Shaping an antibody against a cupin domain-containing protein

The target is a cupin domain-containing protein from Actinomycetota, possibly a single domain of it, with this sequence: MGIQQTSEATTPTVAHVGPPAGEVEKAPLNREVGTRLLFENSAVRVWEVHLEPGDRAPLHCHAVDYFWTCTEAGTALQWQLTGGVWEQHSHSYAVGDTQYFDRGKGSPVLHDLHNDGDTTLRFVTVELLGRAPQRTPSSTAPGATP

The binder is an antibody Fv, which starts as: VH: QVQLQESGPGLVKPSETLSLTCTVSGFSVSVYAIHWVRQAPGKGLEWLGVISYSGYAKYNTPFTSRLTISVDTSKNQFSLKLSSVTAADTAVYYCARFSNYSPDHWGQGTLVTVSS VL: EIVLTQSPDFQSVTPKEKVTITCRASQSVSNDLHWYQQKPDQSPKLLIKHATTLQSGIPSRFSGSGSGTDFTLTINSLEAEDAATYYCQQDYTLPLTFGQGTKLEIK

The predicted pose of the binder on its target:
Amino acid sequence: MGIQQTSEATTPTVAHVGPPAGEVEKAPLNREVGTRLLFENSAVRVWEVHLEPGDRAPLHCHAVDYFWTCTEAGTALQWQLTGGVWEQHSHSYAVGDTQYFDRGKGSPVLHDLHNDGDTTLRFVTVELLGRAPQRTPSSTAPGATP
Amino acid sequence: QVQLQESGPGLVKPSETLSLTCTVSGFSVSVYAIHWVRQAPGKGLEWLGVISYSGYAKYNTPFTSRLTISVDTSKNQFSLKLSSVTAADTAVYYCARFSNYSPDHWGQGTLVTVSS
Amino acid sequence: EIVLTQSPDFQSVTPKEKVTITCRASQSVSNDLHWYQQKPDQSPKLLIKHATTLQSGIPSRFSGSGSGTDFTLTINSLEAEDAATYYCQQDYTLPLTFGQGTKLEIK
């Protein structure tokens, strides 16, 4: 899950205790950036992120550009690797909060997401897989519906 | 439908190279890592290694000198090569998909017998 | 390497009995422990992931508990079809490791 704070920042909780050590070892192998895959073609991969209270999306890596938008508001704790140091931050999300992220070059961007609130937290996350100059239009394009 | 299917020769001679493929469908190969696990007849399960779509691989230590795991992205195929086999390498070989560090789908397995 | 030790290695059981299988890890694996059922000539079938989460299509007589180093698979009211070998597996760290297995047979 590649969700980061965009609308309202809280005081960061910086800790020397990191995320689960076993996940840190394996995180480059985990490309699941959402909880349910909704759609994929050569241009985009679209995910739902659905976290009930207490649910945690384990460490995952972002290897492509992506953005997310919040569809159900809530709060979360997030471990993220920043400058070689694991930091944990608290985030609040409102419906419609949206953020775009550039792809990490050669190294994956690694973080988790833990719903520490008492309501369902939900996002749509869109990975941008490539903007090849000669991409053929997808037959599933949204504009094809009545 | 998530599907994984192992294939390869059922019989391999000692000292030769065991070669298997895992053909996958029904999921995005760029998202999920593929693991290889084997089971000698009447024995337990032994993890061999894992590979991501980008070719990032990790091997169980006893196999690092003999085992190569690879991916052919044009064919949605993952491959395993185990060199210098002996009778101890006789086993059912499985490929498996793991989701968020947890297993969720296994192939049916393929028996490889190493016989002199 | 994390060693998983199951108990018992073998158990002959009567239908409708409660069956308990344990798995002890050589160090904490948090809740990154999973349970499989394997019938003869079949691939392993995931029953429980993350110690307690019953998988879709698995009968509710199966349950899992524990965290850290001590884990239990429980079958409440054994059915004849539950005769199989059961494995625990951790993926807290590499290499992935499995318990040695527990074979259940029907008396």

The site centres on target residues Glu23 to Glu32, where charged side chains surround the nonpolar Pro28 and Leu29. Nearby strands contribute Glu40, Arg45 and Trp47. Numbering is sequential along each chain, and antibody residues are marked heavy or light.

All structures and outcomes here come from computation, not from experiment. Each step is compared with the parent sequence, the best design up to that point.

Q: What comes of swapping heavy serine 30 to aspartate, in CDR-H1?

A: The modelled interface improves. Serine hydrogen-bonds to target Arg45, whereas aspartate forms a salt bridge with it and bonds through its backbone to target Arg31. The charge pairing probably outweighs the nearness of the acidic target Glu40 and the loss of a backbone hydrogen bond from light Leu94 to target Glu25. The swap joins the parent sequence.

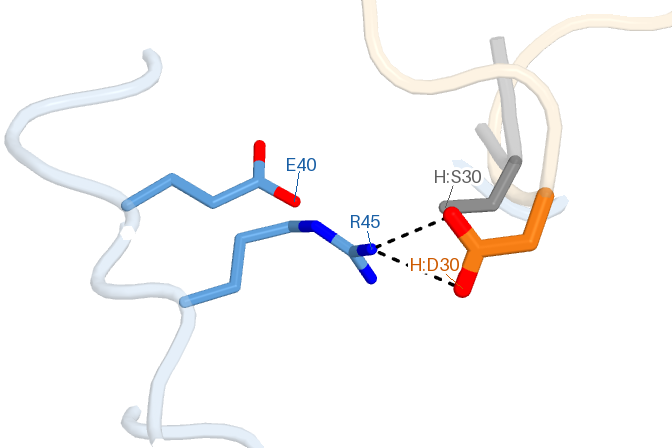
Heavy serine 30 (gray) to aspartate (orange), with target Glu40 and Arg45 in blue. Here and below, any dashes link polar atoms that lie close in one sampled model; the description keeps to bonds found in a majority of the models.

Q: What about heavy serine 28 to lysine together with heavy lysine 58 to asparagine?

A: The pair is predicted to diminish binding sharply and is dropped. In the parent sequence, heavy Ser28 hydrogen-bonds to target Glu40, and heavy Lys58 only grazes target Glu25. Lysine might seem a natural partner for glutamate, but the variant cannot be placed reliably, so its contacts offer no explanation.

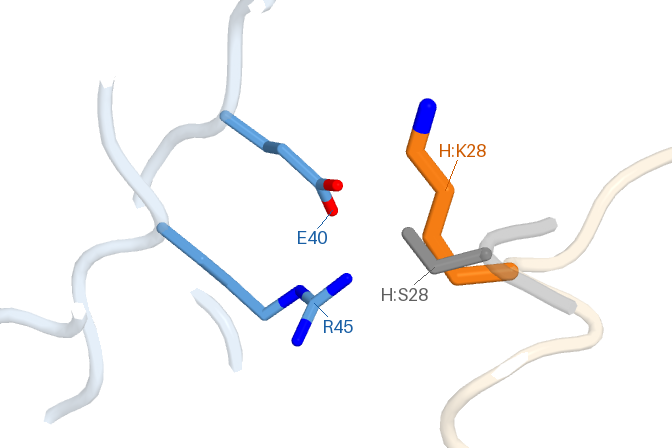
Heavy serine 28 to lysine, with target Glu40 and Arg45.

Q: How does heavy valine 31 to aspartate fare?

A: The modelled interface deteriorates greatly, so valine stays. It rests against target Arg31, Glu32, Arg45 and Trp47. The variant has no dependable pose, but burying a carboxylate beside a glutamate and an aromatic ring plausibly costs more than the arginines repay.

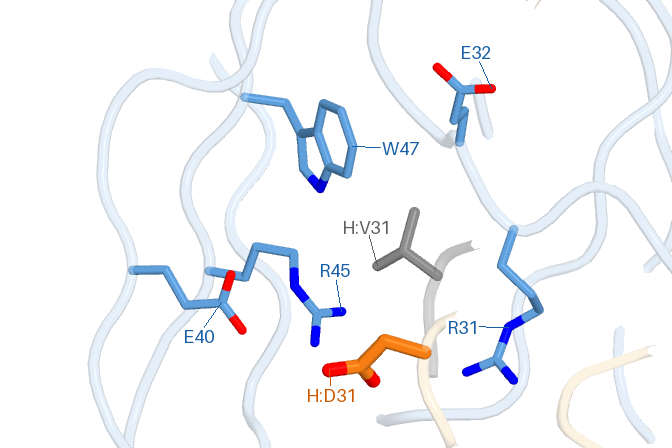
Heavy valine 31 to aspartate, overlaid on the earlier pose, with target Arg31, Glu32, Arg45 and Trp47.

Q: What follows from heavy isoleucine 34 to leucine plus light threonine 93 to serine?

A: This step is predicted to diminish binding, and neither swap is kept. Heavy position 34 makes no lasting target contact in either form. Light Thr93 brushes target Gly22, Glu25 and Lys26, and serine loses the touch on Lys26, while light Leu94 regains its backbone bond to target Glu25. These small changes do not clearly explain the decline.

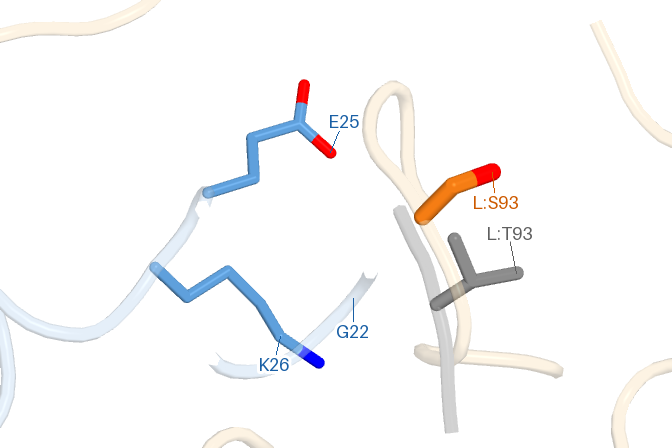
Light threonine 93 to serine, with target Gly22, Glu25 and Lys26.

Q: What happens with heavy asparagine 100 to isoleucine and light leucine 96 to phenylalanine, in the CDR3 loops?

A: The modelled interface improves greatly, and both swaps enter the parent sequence. Heavy position 100 keeps its backbone hydrogen bond to target Glu32, and light Phe96 reaches target Lys26, where leucine had no stable contact. Heavy Tyr101 leaves target Lys26 and settles against Glu32, Gly34 and Thr35, while heavy Phe98 loses target Leu29 and Asn30. Repacking of CDR-H3 may underlie the gain, though this step alone cannot apportion credit.

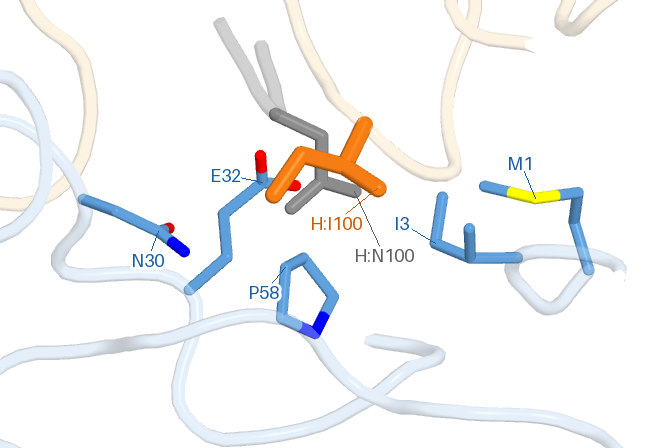
Heavy asparagine 100 to isoleucine, with target Asn30, Glu32 and Pro58.

Q: What does light threonine 53 to glutamate do?

A: Predicted binding is essentially unchanged, and the parent sequence stands. Neither side chain engages the target from this CDR-L2 position.

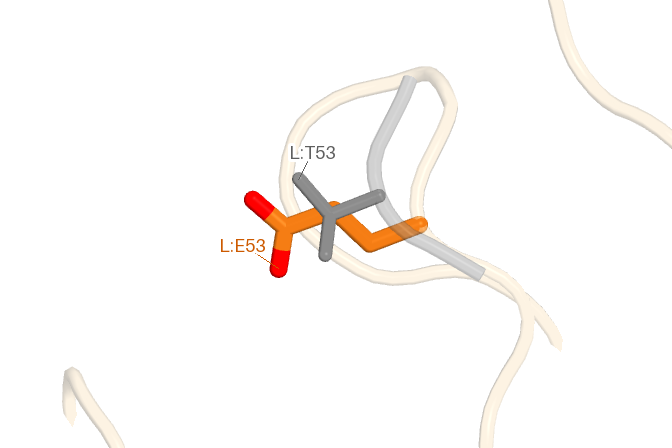
Light threonine 53 to glutamate, with no target residue near enough to draw.

Q: How about heavy isoleucine 100 to lysine with light leucine 94 to arginine?

A: The modelled interface deteriorates severely, and both are discarded. Beforehand, heavy Ile100 bonds through its backbone to target Glu32, and light Leu94 lies against target Glu25 and Lys26. Afterwards the pose is too uncertain to read. Arginine might disturb that packing or repel target Lys26, but the swaps' effects cannot be separated.

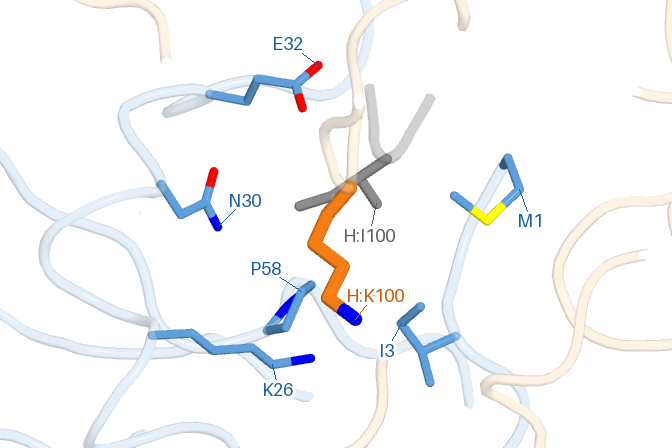
Heavy isoleucine 100 to lysine, overlaid on the earlier pose, with target Lys26, Asn30, Glu32 and Pro58.

Q: What results from heavy serine 52 to asparagine with light phenylalanine 96 back to leucine?

A: The design holds about level, and the parent sequence is retained. In CDR-H2, serine only skims target Leu29, while asparagine presses against it and hydrogen-bonds to the backbone of target Pro28. Light position 96 loses target Lys26, and the pose shifts. A gain and a loss may cancel, or both may be minor.

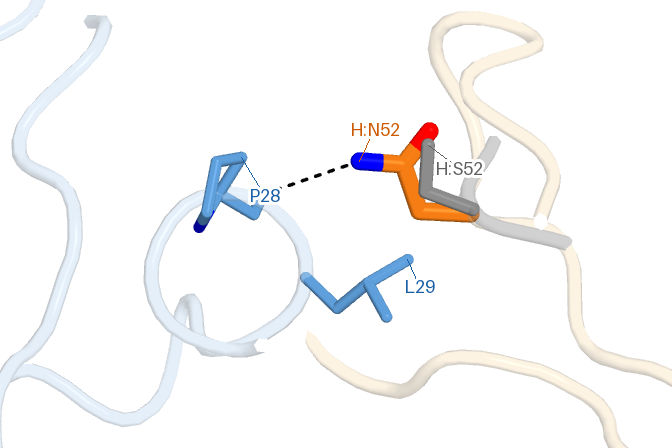
Heavy serine 52 to asparagine, with target Pro28 and Leu29.

Q: How does heavy isoleucine 100 to arginine fare?

A: Predicted binding is about the same, so isoleucine stays. Arginine preserves the backbone bond to target Glu32 and adds packing against target Pro58, while heavy Tyr101 loses target Gly34. Positive charge is thus tolerated here, which casts suspicion, without proof, on light Arg94 in the earlier pairing with lysine.

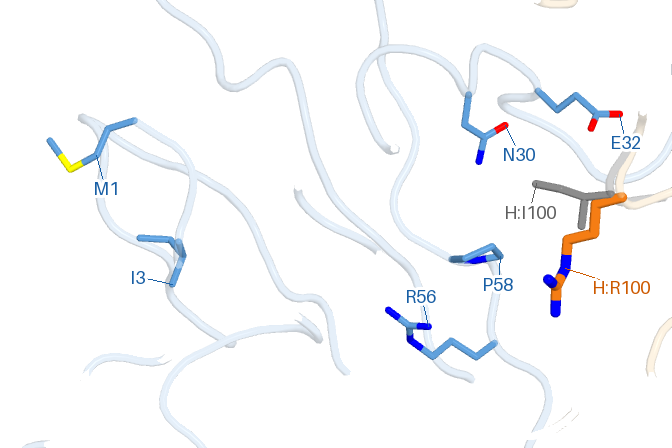
Heavy isoleucine 100 to arginine, with target Glu32, Arg56 and Pro58.

Q: What comes of heavy alanine 33 to proline alongside heavy serine 52 to asparagine?

A: The modelled interface is no better or worse overall, and neither swap is adopted. Proline loosens alanine's contact with target Leu29 as asparagine moves in on that residue, and heavy Ile100 gains packing against target Glu32. The changes around the leucine may offset each other.

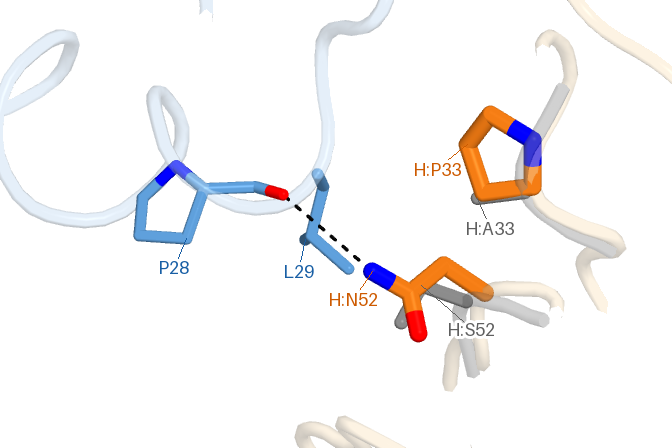
Heavy serine 52 to asparagine and alanine 33 to proline, with target Pro28 and Leu29.

Q: What does swapping heavy isoleucine 100 back to asparagine do?

A: It is predicted to diminish binding greatly, so isoleucine remains. Because light Phe96 is still present, this step isolates the importance of heavy Ile100. The contacts do not explain it: the backbone bond to target Glu32 persists, and heavy Tyr101 loses target Gly34 just as it does with the tolerated arginine. Perhaps the larger hydrocarbon portions of isoleucine and arginine support the loop better.

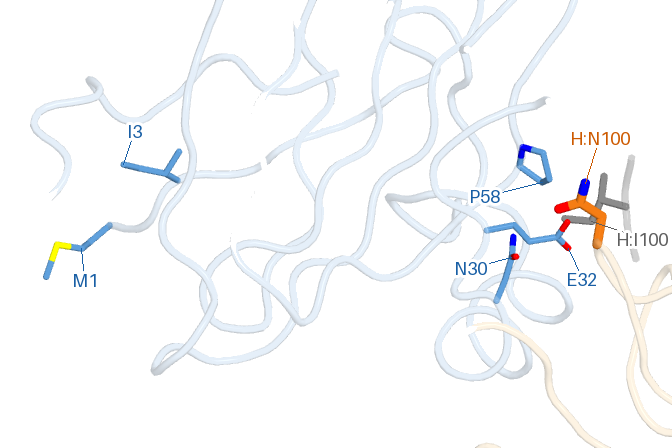
Heavy isoleucine 100 to asparagine, with target Asn30, Glu32 and Pro58.

Q: What about light asparagine 31 to glutamine, in CDR-L1?

A: The modelled interface holds steady, and the swap is not kept. Neither the shorter amide nor the longer one finds a consistent partner on the target.

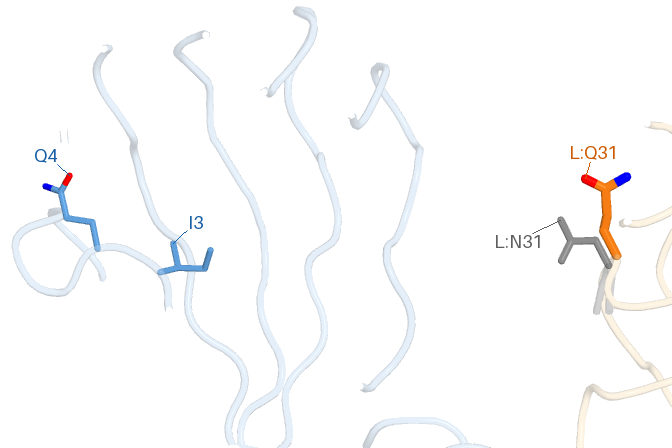
Light asparagine 31 to glutamine, with target Ile3 and Gln4.

Q: What happens with light histidine 50 to methionine, in CDR-L2?

A: Expected binding hardly moves, and histidine stays. Both the ring and the flexible nonpolar chain lack sustained target contact.

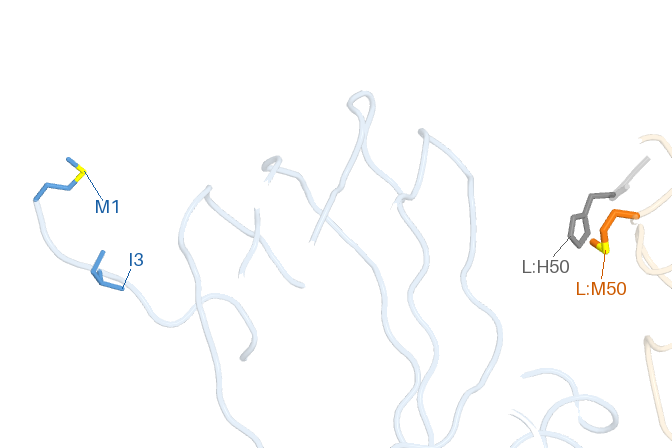
Light histidine 50 to methionine, with target Met1 and Ile3.

Q: How do heavy tyrosine 56 to phenylalanine and light asparagine 31 to serine fare?

A: They leave predicted binding much as it is and are not carried forward. Without the hydroxyl, heavy position 56 loses its hydrogen bond to the backbone of target Glu25, but the ring still covers target Pro28 and Leu29. Light position 31 remains unengaged. The ring therefore seems to matter more than its hydroxyl.

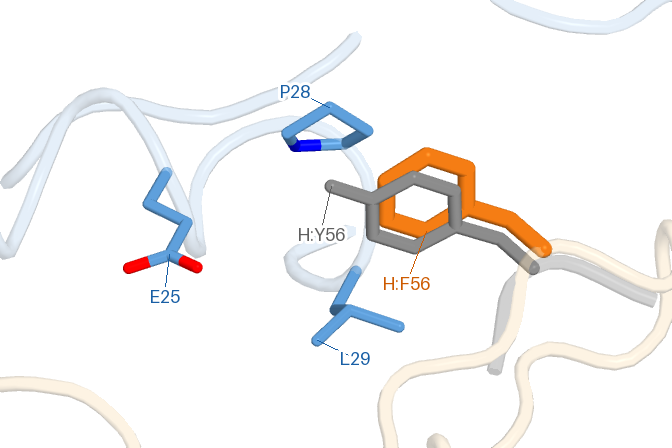
Heavy tyrosine 56 to phenylalanine, with target Glu25, Pro28 and Leu29.

Q: What follows from heavy alanine 33 to glutamine plus heavy serine 99 to tyrosine?

A: The modelled interface deteriorates steeply, and the parent sequence stands. Glutamine keeps the contact with target Leu29 and bonds to its backbone, but tyrosine trades serine's hydrogen bond to target Glu32 for a glancing touch. Heavy Val31 and Tyr101 also lose that glutamate, although heavy Ile100 gains packing there, and a salt bridge from heavy Lys58 to target Glu25 breaks. Added bulk at either position may push the surfaces out of register.

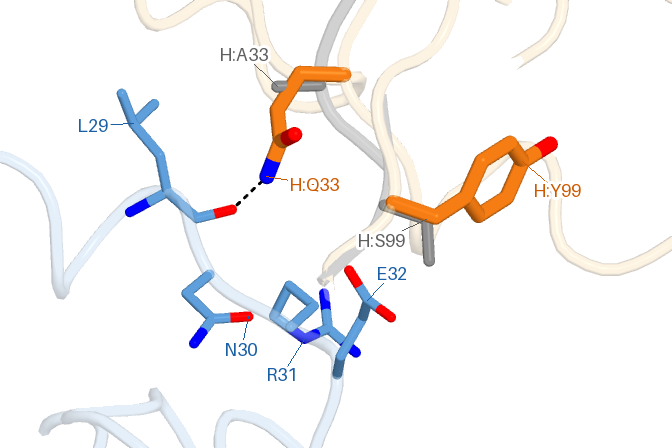
Heavy alanine 33 to glutamine and serine 99 to tyrosine, with target Leu29, Asn30, Arg31 and Glu32.

The best design combines heavy serine 30 to aspartate, heavy asparagine 100 to isoleucine and light leucine 96 to phenylalanine. Together they are predicted to boost binding greatly over the start, with a confidently modelled interface. Its sequence is: VH: QVQLQESGPGLVKPSETLSLTCTVSGFSVDVYAIHWVRQAPGKGLEWLGVISYSGYAKYNTPFTSRLTISVDTSKNQFSLKLSSVTAADTAVYYCARFSIYSPDHWGQGTLVTVSS VL: EIVLTQSPDFQSVTPKEKVTITCRASQSVSNDLHWYQQKPDQSPKLLIKHATTLQSGIPSRFSGSGSGTDFTLTINSLEAEDAATYYCQQDYTLPFTFGQGTKLEIK

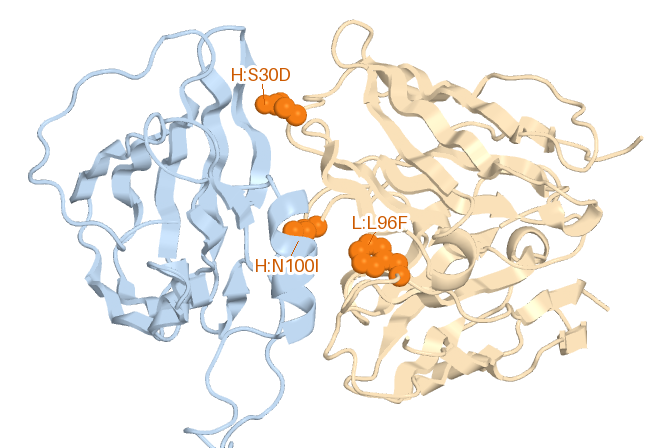
The final complex, with the target pale blue, the binder pale orange and the changed side chains as orange spheres.

For this target, the predictions favor an acidic side chain at heavy position 30, facing target Arg31 and Arg45, next to a nonpolar valine at heavy 31. At heavy 100 they favor isoleucine, or about equally arginine, over asparagine. That residue's backbone joins heavy Ser99 and Tyr101 in holding target Glu32. An aromatic ring at heavy 56 covers target Pro28 and Leu29, while light Leu94 and Phe96 meet target Lys26, although the phenylalanine's own benefit is unproven.

The predictions disfavor aspartate at heavy 31. On the less certain evidence of paired swaps, they also favor keeping heavy Ser28, Ile34 and Lys58 and light Thr93 and Leu94, and avoiding bulky residues at heavy 33 and 99 together. Swaps at light 31, 50 and 53, which lack steady target contact, offer no predicted gain.